The target is a DUF6894 domain-containing protein from an unclassified Mesorhizobium.

Target sequence, which may be one domain of the protein: MVRDVRATMTIYYFDVEENGELTPDRAGVECTDFNHAKKEAVRAIVDMTRDALPDGDHHELQLTVRDKSGAVVLEVTLNFDARSGSR

Starting nanobody, numbered sequentially along the chain: EVQLLESGGGEVQPGGSLRLSCAASGFSFRLFVMSWYRQAPGKQREWVSTINRDGDTYYAESVKGRFTISRDNAKNTLYLQMSSLRAEDTAVYYCAKARSFDGLLIKEEEGYAYWGQGTLVTVKP

Predicted structure:
Amino acid sequence: MVRDVRATMTIYYFDVEENGELTPDRAGVECTDFNHAKKEAVRAIVDMTRDALPDGDHHELQLTVRDKSGAVVLEVTLNFDARSGSR
Amino acid sequence: EVQLLESGGGEVQPGGSLRLSCAASGFSFRLFVMSWYRQAPGKQREWVSTINRDGDTYYAESVKGRFTISRDNAKNTLYLQMSSLRAEDTAVYYCAKARSFDGLLIKEEEGYAYWGQGTLVTVKP
């Protein structure tokens, strides 16, 4: 279903840090409001975690959402740690 | 800086195949809707194919069954596998990044904020 794009859009920047490696978002994403940006940030970090699980025992993800002024308006963090028992 | 760098274009005989690549940087590629467009000489740029971040794919009717869009999120790279190429596929092919997450207006150029420089595909008569 095509969304109505006539609503006012707000740009947010989604910086991703994965195991200490930062990818700043220089492009930005148009969102309808902060709640839309928040929902997308949470969905994104869940998707990234799902994609990463087969590859390791430890994974640290942080997604930082900035507004157009550069102010951080949301940080989402997800840490995965698989610990082996006795070998 | 945001960059989209297409490659893989060239000359090919009718019925041939090519694989186009688009290397992306300056944003977290895996989060965004990406598309291929093309522009033949003297024509308007036209939508070819879209892939969303869930991996759902969409194609213009003229390329269905012949072209396959894919993405490698680990390599920040978008692909277009073209087969059964025809003279009417001759065009400059562009990689484009959507301006929103849900791909509103996925066929409309206005839904895309960043574009590559293009790679030329020539299918000989």

Every structure and binding outcome described here is computed, and none is measured.

## Round 1: F101Y

F101Y, in the binder's CDR3, is predicted to destabilize the complex, so the starting design remains the incumbent. F101 nestles against target F14, V29, C31 and E40, whereas the tyrosine variant cannot be placed with confidence. Tyrosine adds only a hydroxyl, which suggests that this largely nonpolar site lacks the room or the hydrogen-bond partner for it.

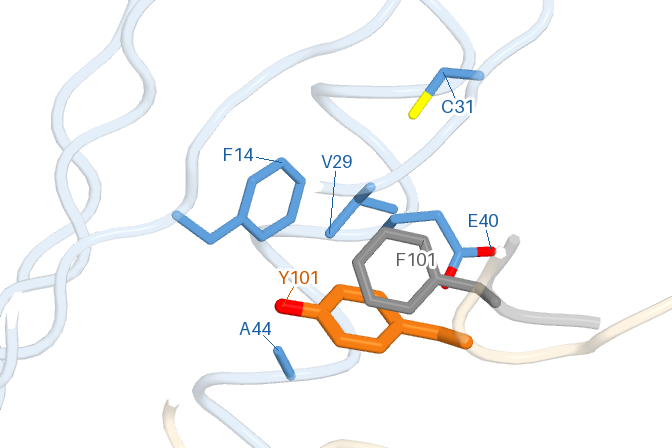
F101Y with the old side chain in gray, the new one in orange, and target F14, V29, C31, E40 and A44 in blue. Dashes in these pictures mark polar contacts in a single prediction; only those that persist from model to model count as bonds in the text.

## Round 2: R99G

The CDR3 change R99G gives a less stable predicted complex and is dropped. Binder R99 holds target E30 through packing, a salt bridge and a hydrogen bond between backbones. With glycine, no reliable binding geometry emerges. Glycine could still make the backbone bond in principle, but it gives up the charged side chain and probably loosens the loop.

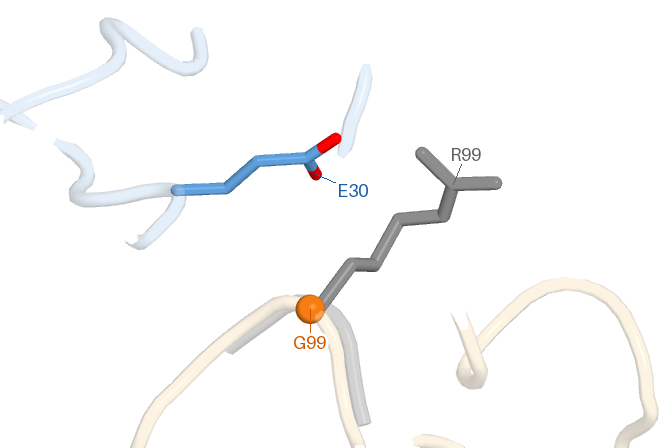
R99G beside target E30.

## Round 3: F32W

F32W, in CDR1, is predicted to destabilize the complex severely, and the incumbent stays. Binder F32 rests on target V29, while the tryptophan variant has no dependable pose. The larger indole ring may not fit against this target strand.

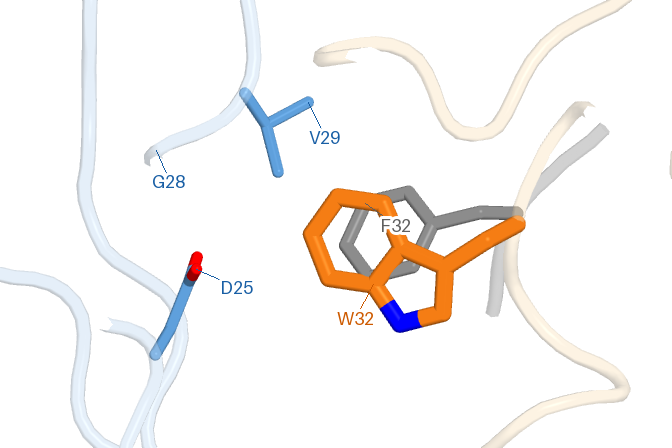
F32W with target D25, G28 and V29.

## Round 4: D54R

The CDR2 charge reversal D54R is predicted to stabilize the complex and enters the incumbent. Binder D54 forms a salt bridge with R43 on the target helix but also lies near the like-charged D47. R54 only grazes these residues, so relief of acid-to-acid repulsion is a plausible reason for the gain, despite the lost bridge. Elsewhere, binder L31 shifts from target A44 to M48, and binder F101 loses touch with target C31.

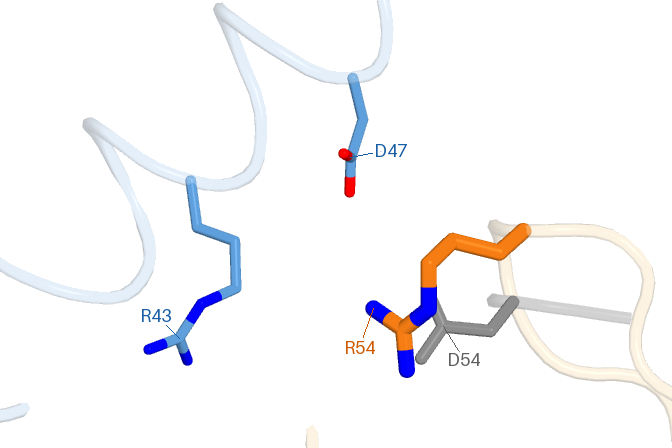
D54R beside target R43 and D47.

## Round 5: F27D and Y114M

Together, F27D in CDR1 and Y114M in CDR3 are predicted to destabilize the complex greatly, and neither is kept. Both original rings lie against target A27, and without them the binder's placement becomes uncertain. Stripping aromatic cover from this alanine while bringing in a charge may be costly, but the damage cannot be assigned to either change alone.

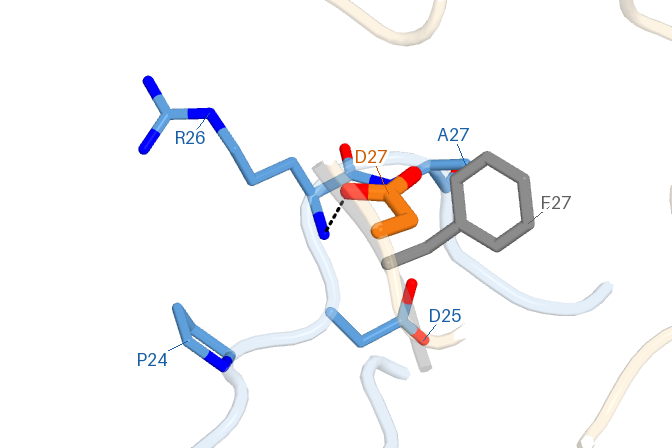
F27D with target P24, D25, R26 and A27.

## Round 6: K107E

K107E, in CDR3, yields a more stable predicted complex and joins D54R in the incumbent. Neither lysine nor glutamate makes lasting contact with the target here, although binder F101 regains its packing against target C31. An indirect effect on the loop is possible, but the contacts at the changed position do not explain the result.

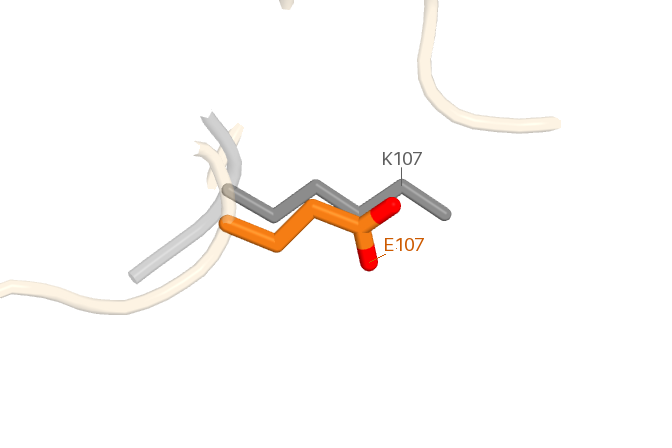
K107E, with no target residue near enough to be drawn.

## Round 7: S28P and G103L

Pairing S28P in CDR1 with G103L in CDR3 is predicted to stabilize the complex greatly, and both are carried forward. Binder S28 touches only target V16, while P28 also reaches T23 and D25. Proline's compact ring may fill this surface and stiffen CDR1. Binder position 103 has no persistent target contact before or after, yet leucine could reshape CDR3, so the credit stays with the pair.

Other contacts shift too. Binder L31 picks up target V16, binder R53 and R54 pack against target D47, and binder D102 no longer sits near the like-charged target E40.

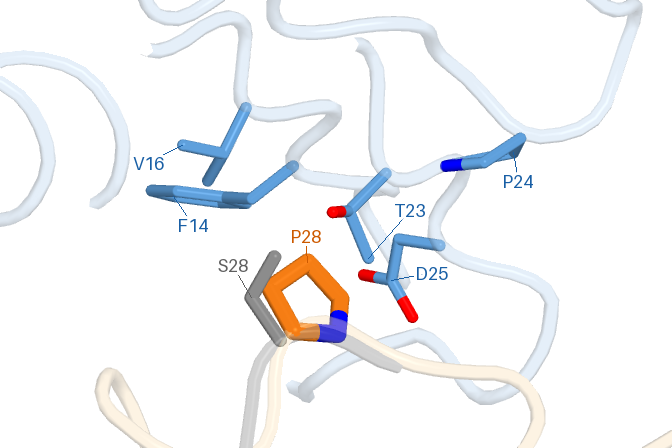
S28P with target F14, V16, T23, P24 and D25.

## Round 8: G26Y

G26Y, in CDR1, leaves predicted stability about level and is not adopted. Both residues make a backbone hydrogen bond to the backbone of target R26, and tyrosine adds packing against that arginine. The main chain seems to supply the useful interaction, with little to gain from a ring.

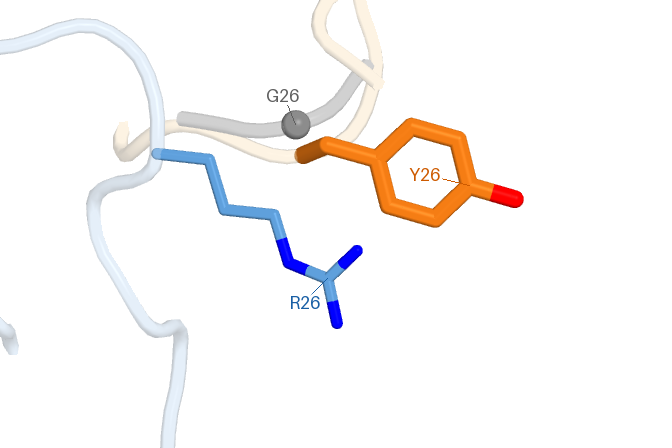
G26Y beside target R26.

## Round 9: R53D and S100W

With R53D in CDR2 and S100W in CDR3, the complex is predicted to be strongly destabilized, and the incumbent stands. Binder R53 forms salt bridges with target E40 and D47 and packs against A44 and D47. D53 instead pairs with target R43 while sitting close to the negative D47. Binder R54 loses its packing on D47 and trades a like-charged neighbor, target R50, for R43.

Binder S100 only brushes target V29 and E30, whereas W100 lies against V5, M9 and E30. Binder L105 also gains target V5, and binder L31 loses target V16. The charge reversal looks the likelier culprit, though it is not tested alone, and the added packing does not rescue the pair.

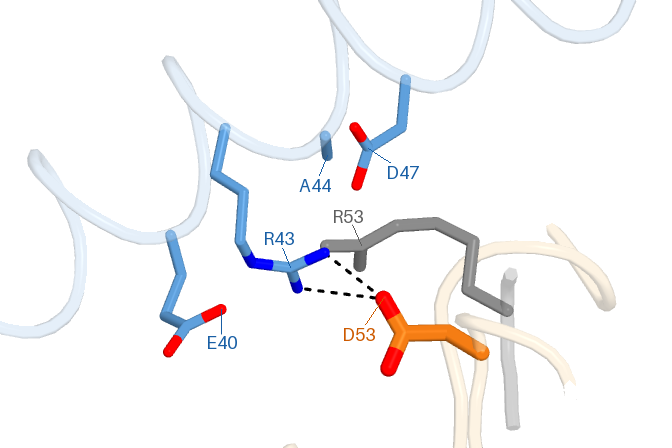
R53D with target E40, R43, A44 and D47.

## Round 10: F32Y

F32Y is predicted neither to stabilize nor to destabilize the complex appreciably, so CDR1 keeps F32. Both rings contact target D25 and V29, and tyrosine adds a hydrogen bond to D25, while binder R53 loses its packing against target D47. The new bond may merely repay the cost of taking polar groups out of water.

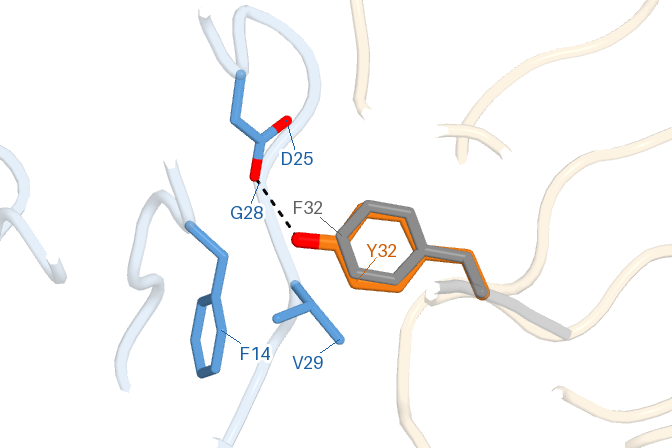
F32Y with target F14, D25, G28 and V29.

## Round 11: Y114F

Predicted stability is essentially unchanged by Y114F in CDR3, and the incumbent retains tyrosine. Either ring sits against target A27, which suggests that the hydroxyl is dispensable.

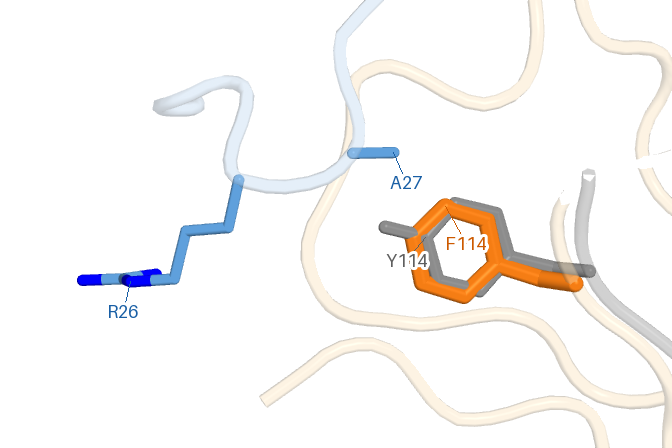
Y114F beside target R26 and A27.

## Round 12: Y114R

At the same position, Y114R is predicted to destabilize the complex and is discarded. Tyrosine's packing against target A27 gives way to glancing contact with R26 and A27. Since phenylalanine serves equally well, the loss probably comes from replacing a flat nonpolar face with a flexible, charged chain near a target arginine.

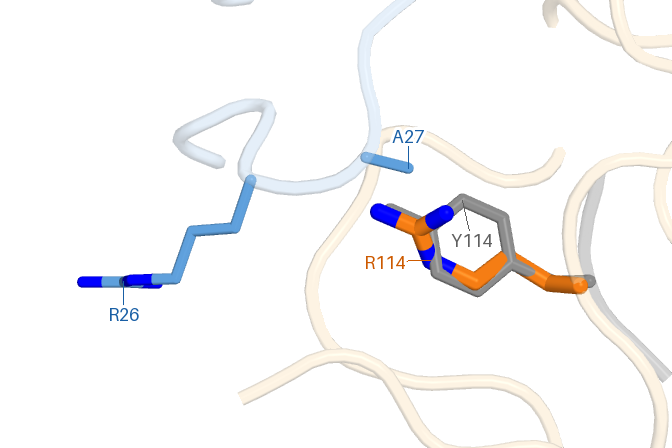
Y114R beside target R26 and A27.

## Round 13: F32I and S100T

F32I in CDR1 plus S100T in CDR3 makes little difference to predicted stability, and neither is carried forward. Binder F32 packs against target D25 and V29, but I32 only skims V29. Binder T100 turns serine's faint contact with target E30 into packing. Binder P28 also loses target T23, and binder R53 stops packing against target D47. The changes may offset each other, or each may matter little.

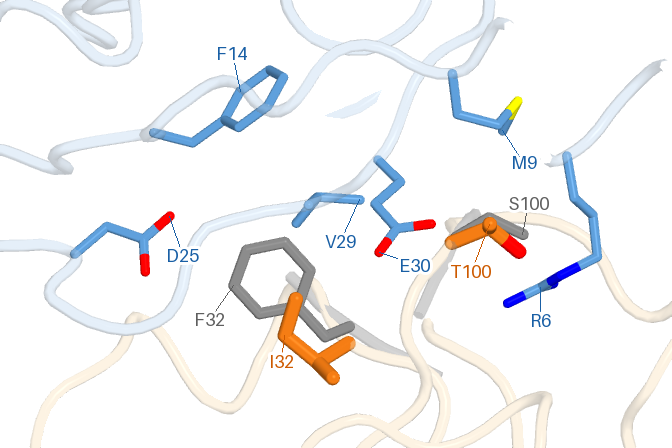
S100T and F32I with target R6, M9, F14, D25, V29 and E30.

## Round 14: P28F

The prediction for P28F, in CDR1, is a destabilized complex, so proline stays. Phenylalanine keeps the contacts with target V16 and T23 but exchanges D25 for M48, and binder R53 loses its packing against target D47. Proline's shape or backbone restraint appears to count for more than hydrophobic bulk.

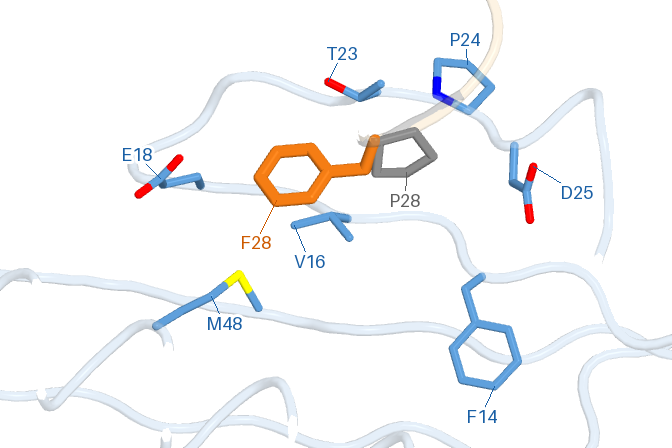
P28F with target residues including V16, T23, D25 and M48.

## Round 15: G26D

G26D, in CDR1, is predicted to leave the complex about as stable as the incumbent's and is set aside. Aspartate preserves glycine's backbone hydrogen bond with target R26 and adds packing. Despite the opposite charges, no salt bridge appears, perhaps because the side chain is short.

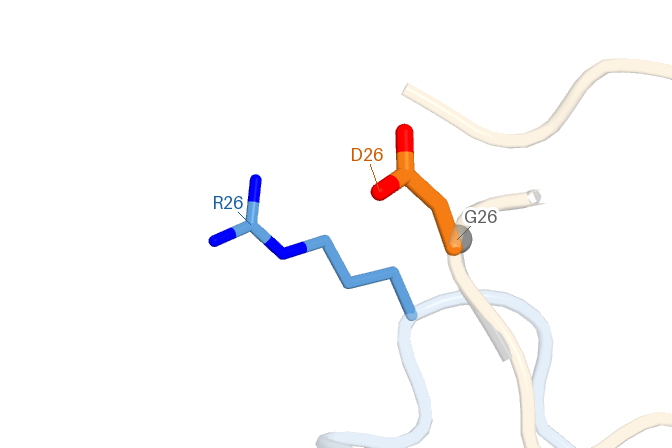
G26D beside target R26.

## Round 16: G26E

G26E has no clear effect on predicted stability, so glycine remains. The longer acid does form a salt bridge with target R26, along with packing and the existing backbone bond. An ion pair on a loop may be too exposed to water to add much. Across these variants, the backbone bond is the constant.

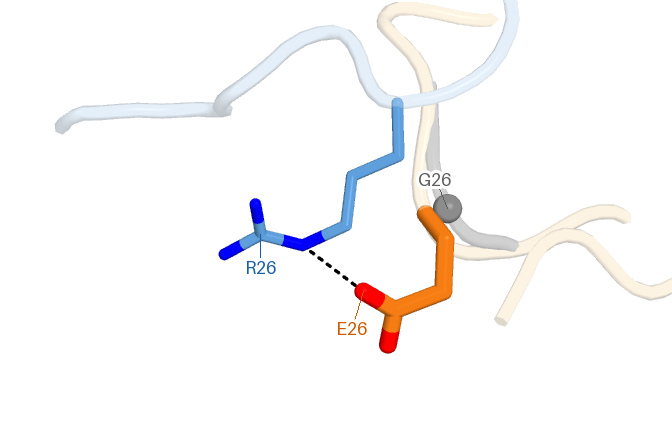
G26E beside target R26.

## Round 17: F27L

In CDR1, F27L is roughly neutral for the predicted complex and is not taken up. Leucine covers target A27 as phenylalanine does, although binder R54 loses its packing against target D47. A nonpolar side chain seems sufficient here even without a ring.

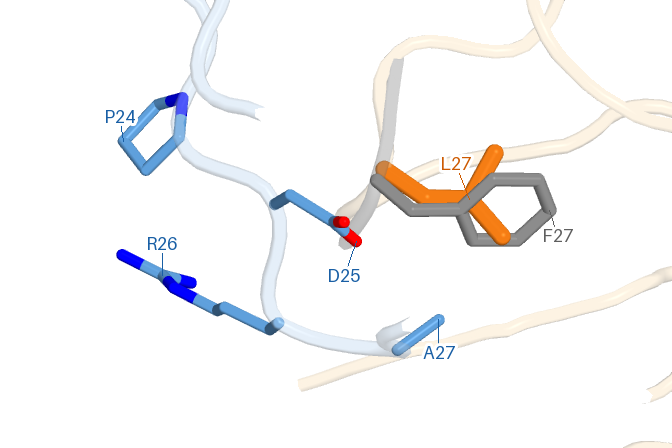
F27L with target P24, D25, R26 and A27.

## Final design

The best design overall is the incumbent from round 7, carrying S28P, D54R, G103L and K107E. Its complex is predicted to be far more stable than the starting one, and its interface is modelled with confidence.

Final sequence: EVQLLESGGGEVQPGGSLRLSCAASGFPFRLFVMSWYRQAPGKQREWVSTINRRGDTYYAESVKGRFTISRDNAKNTLYLQMSSLRAEDTAVYYCAKARSFDLLLIEEEEGYAYWGQGTLVTVKP

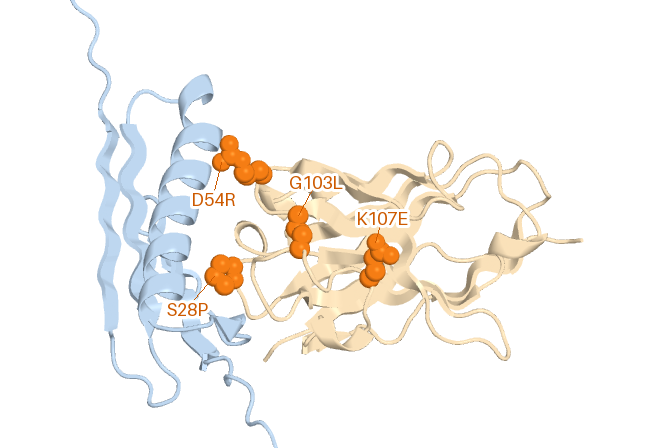
The whole final complex, with the target in pale blue, the binder in pale orange and the side chains that differ from the start as orange spheres.

## What this target wants from a binder

The predictions favor closely fitted nonpolar side chains on the target's strands. Binder F101 covers target F14, V29 and C31, binder L31 meets target F14, V16 and the helical M48, and binder P28 spans target V16, T23 and the loop residue D25. Phenylalanine or tyrosine suits binder position 32. Extra size is a risk, so tyrosine at 101, tryptophan at 32 and phenylalanine at 28 are best avoided.

Around target A27, the models favor nonpolar cover, with phenylalanine or leucine at binder position 27 and an aromatic ring rather than arginine at 114. Binder V2 and K97 also touch this loop, with K97 bonding to the backbone of target G28, though neither is varied. Binder position 26 holds target R26 through its backbone, and the side chains tried there bring no predicted gain.

Opposite the target's acids, the predictions favor arginines. Binder R30, which is not varied, pairs with target E18, R99 with target E30, R53 with target E40 and D47, and R54 with target D47 despite the nearby R50. Glycine at binder position 99 and aspartate at 54 are disfavored, as is R53D combined with S100W. Finally, positions without steady target contact deserve attention, since binder E107 improves the prediction while several added contacts leave it unchanged.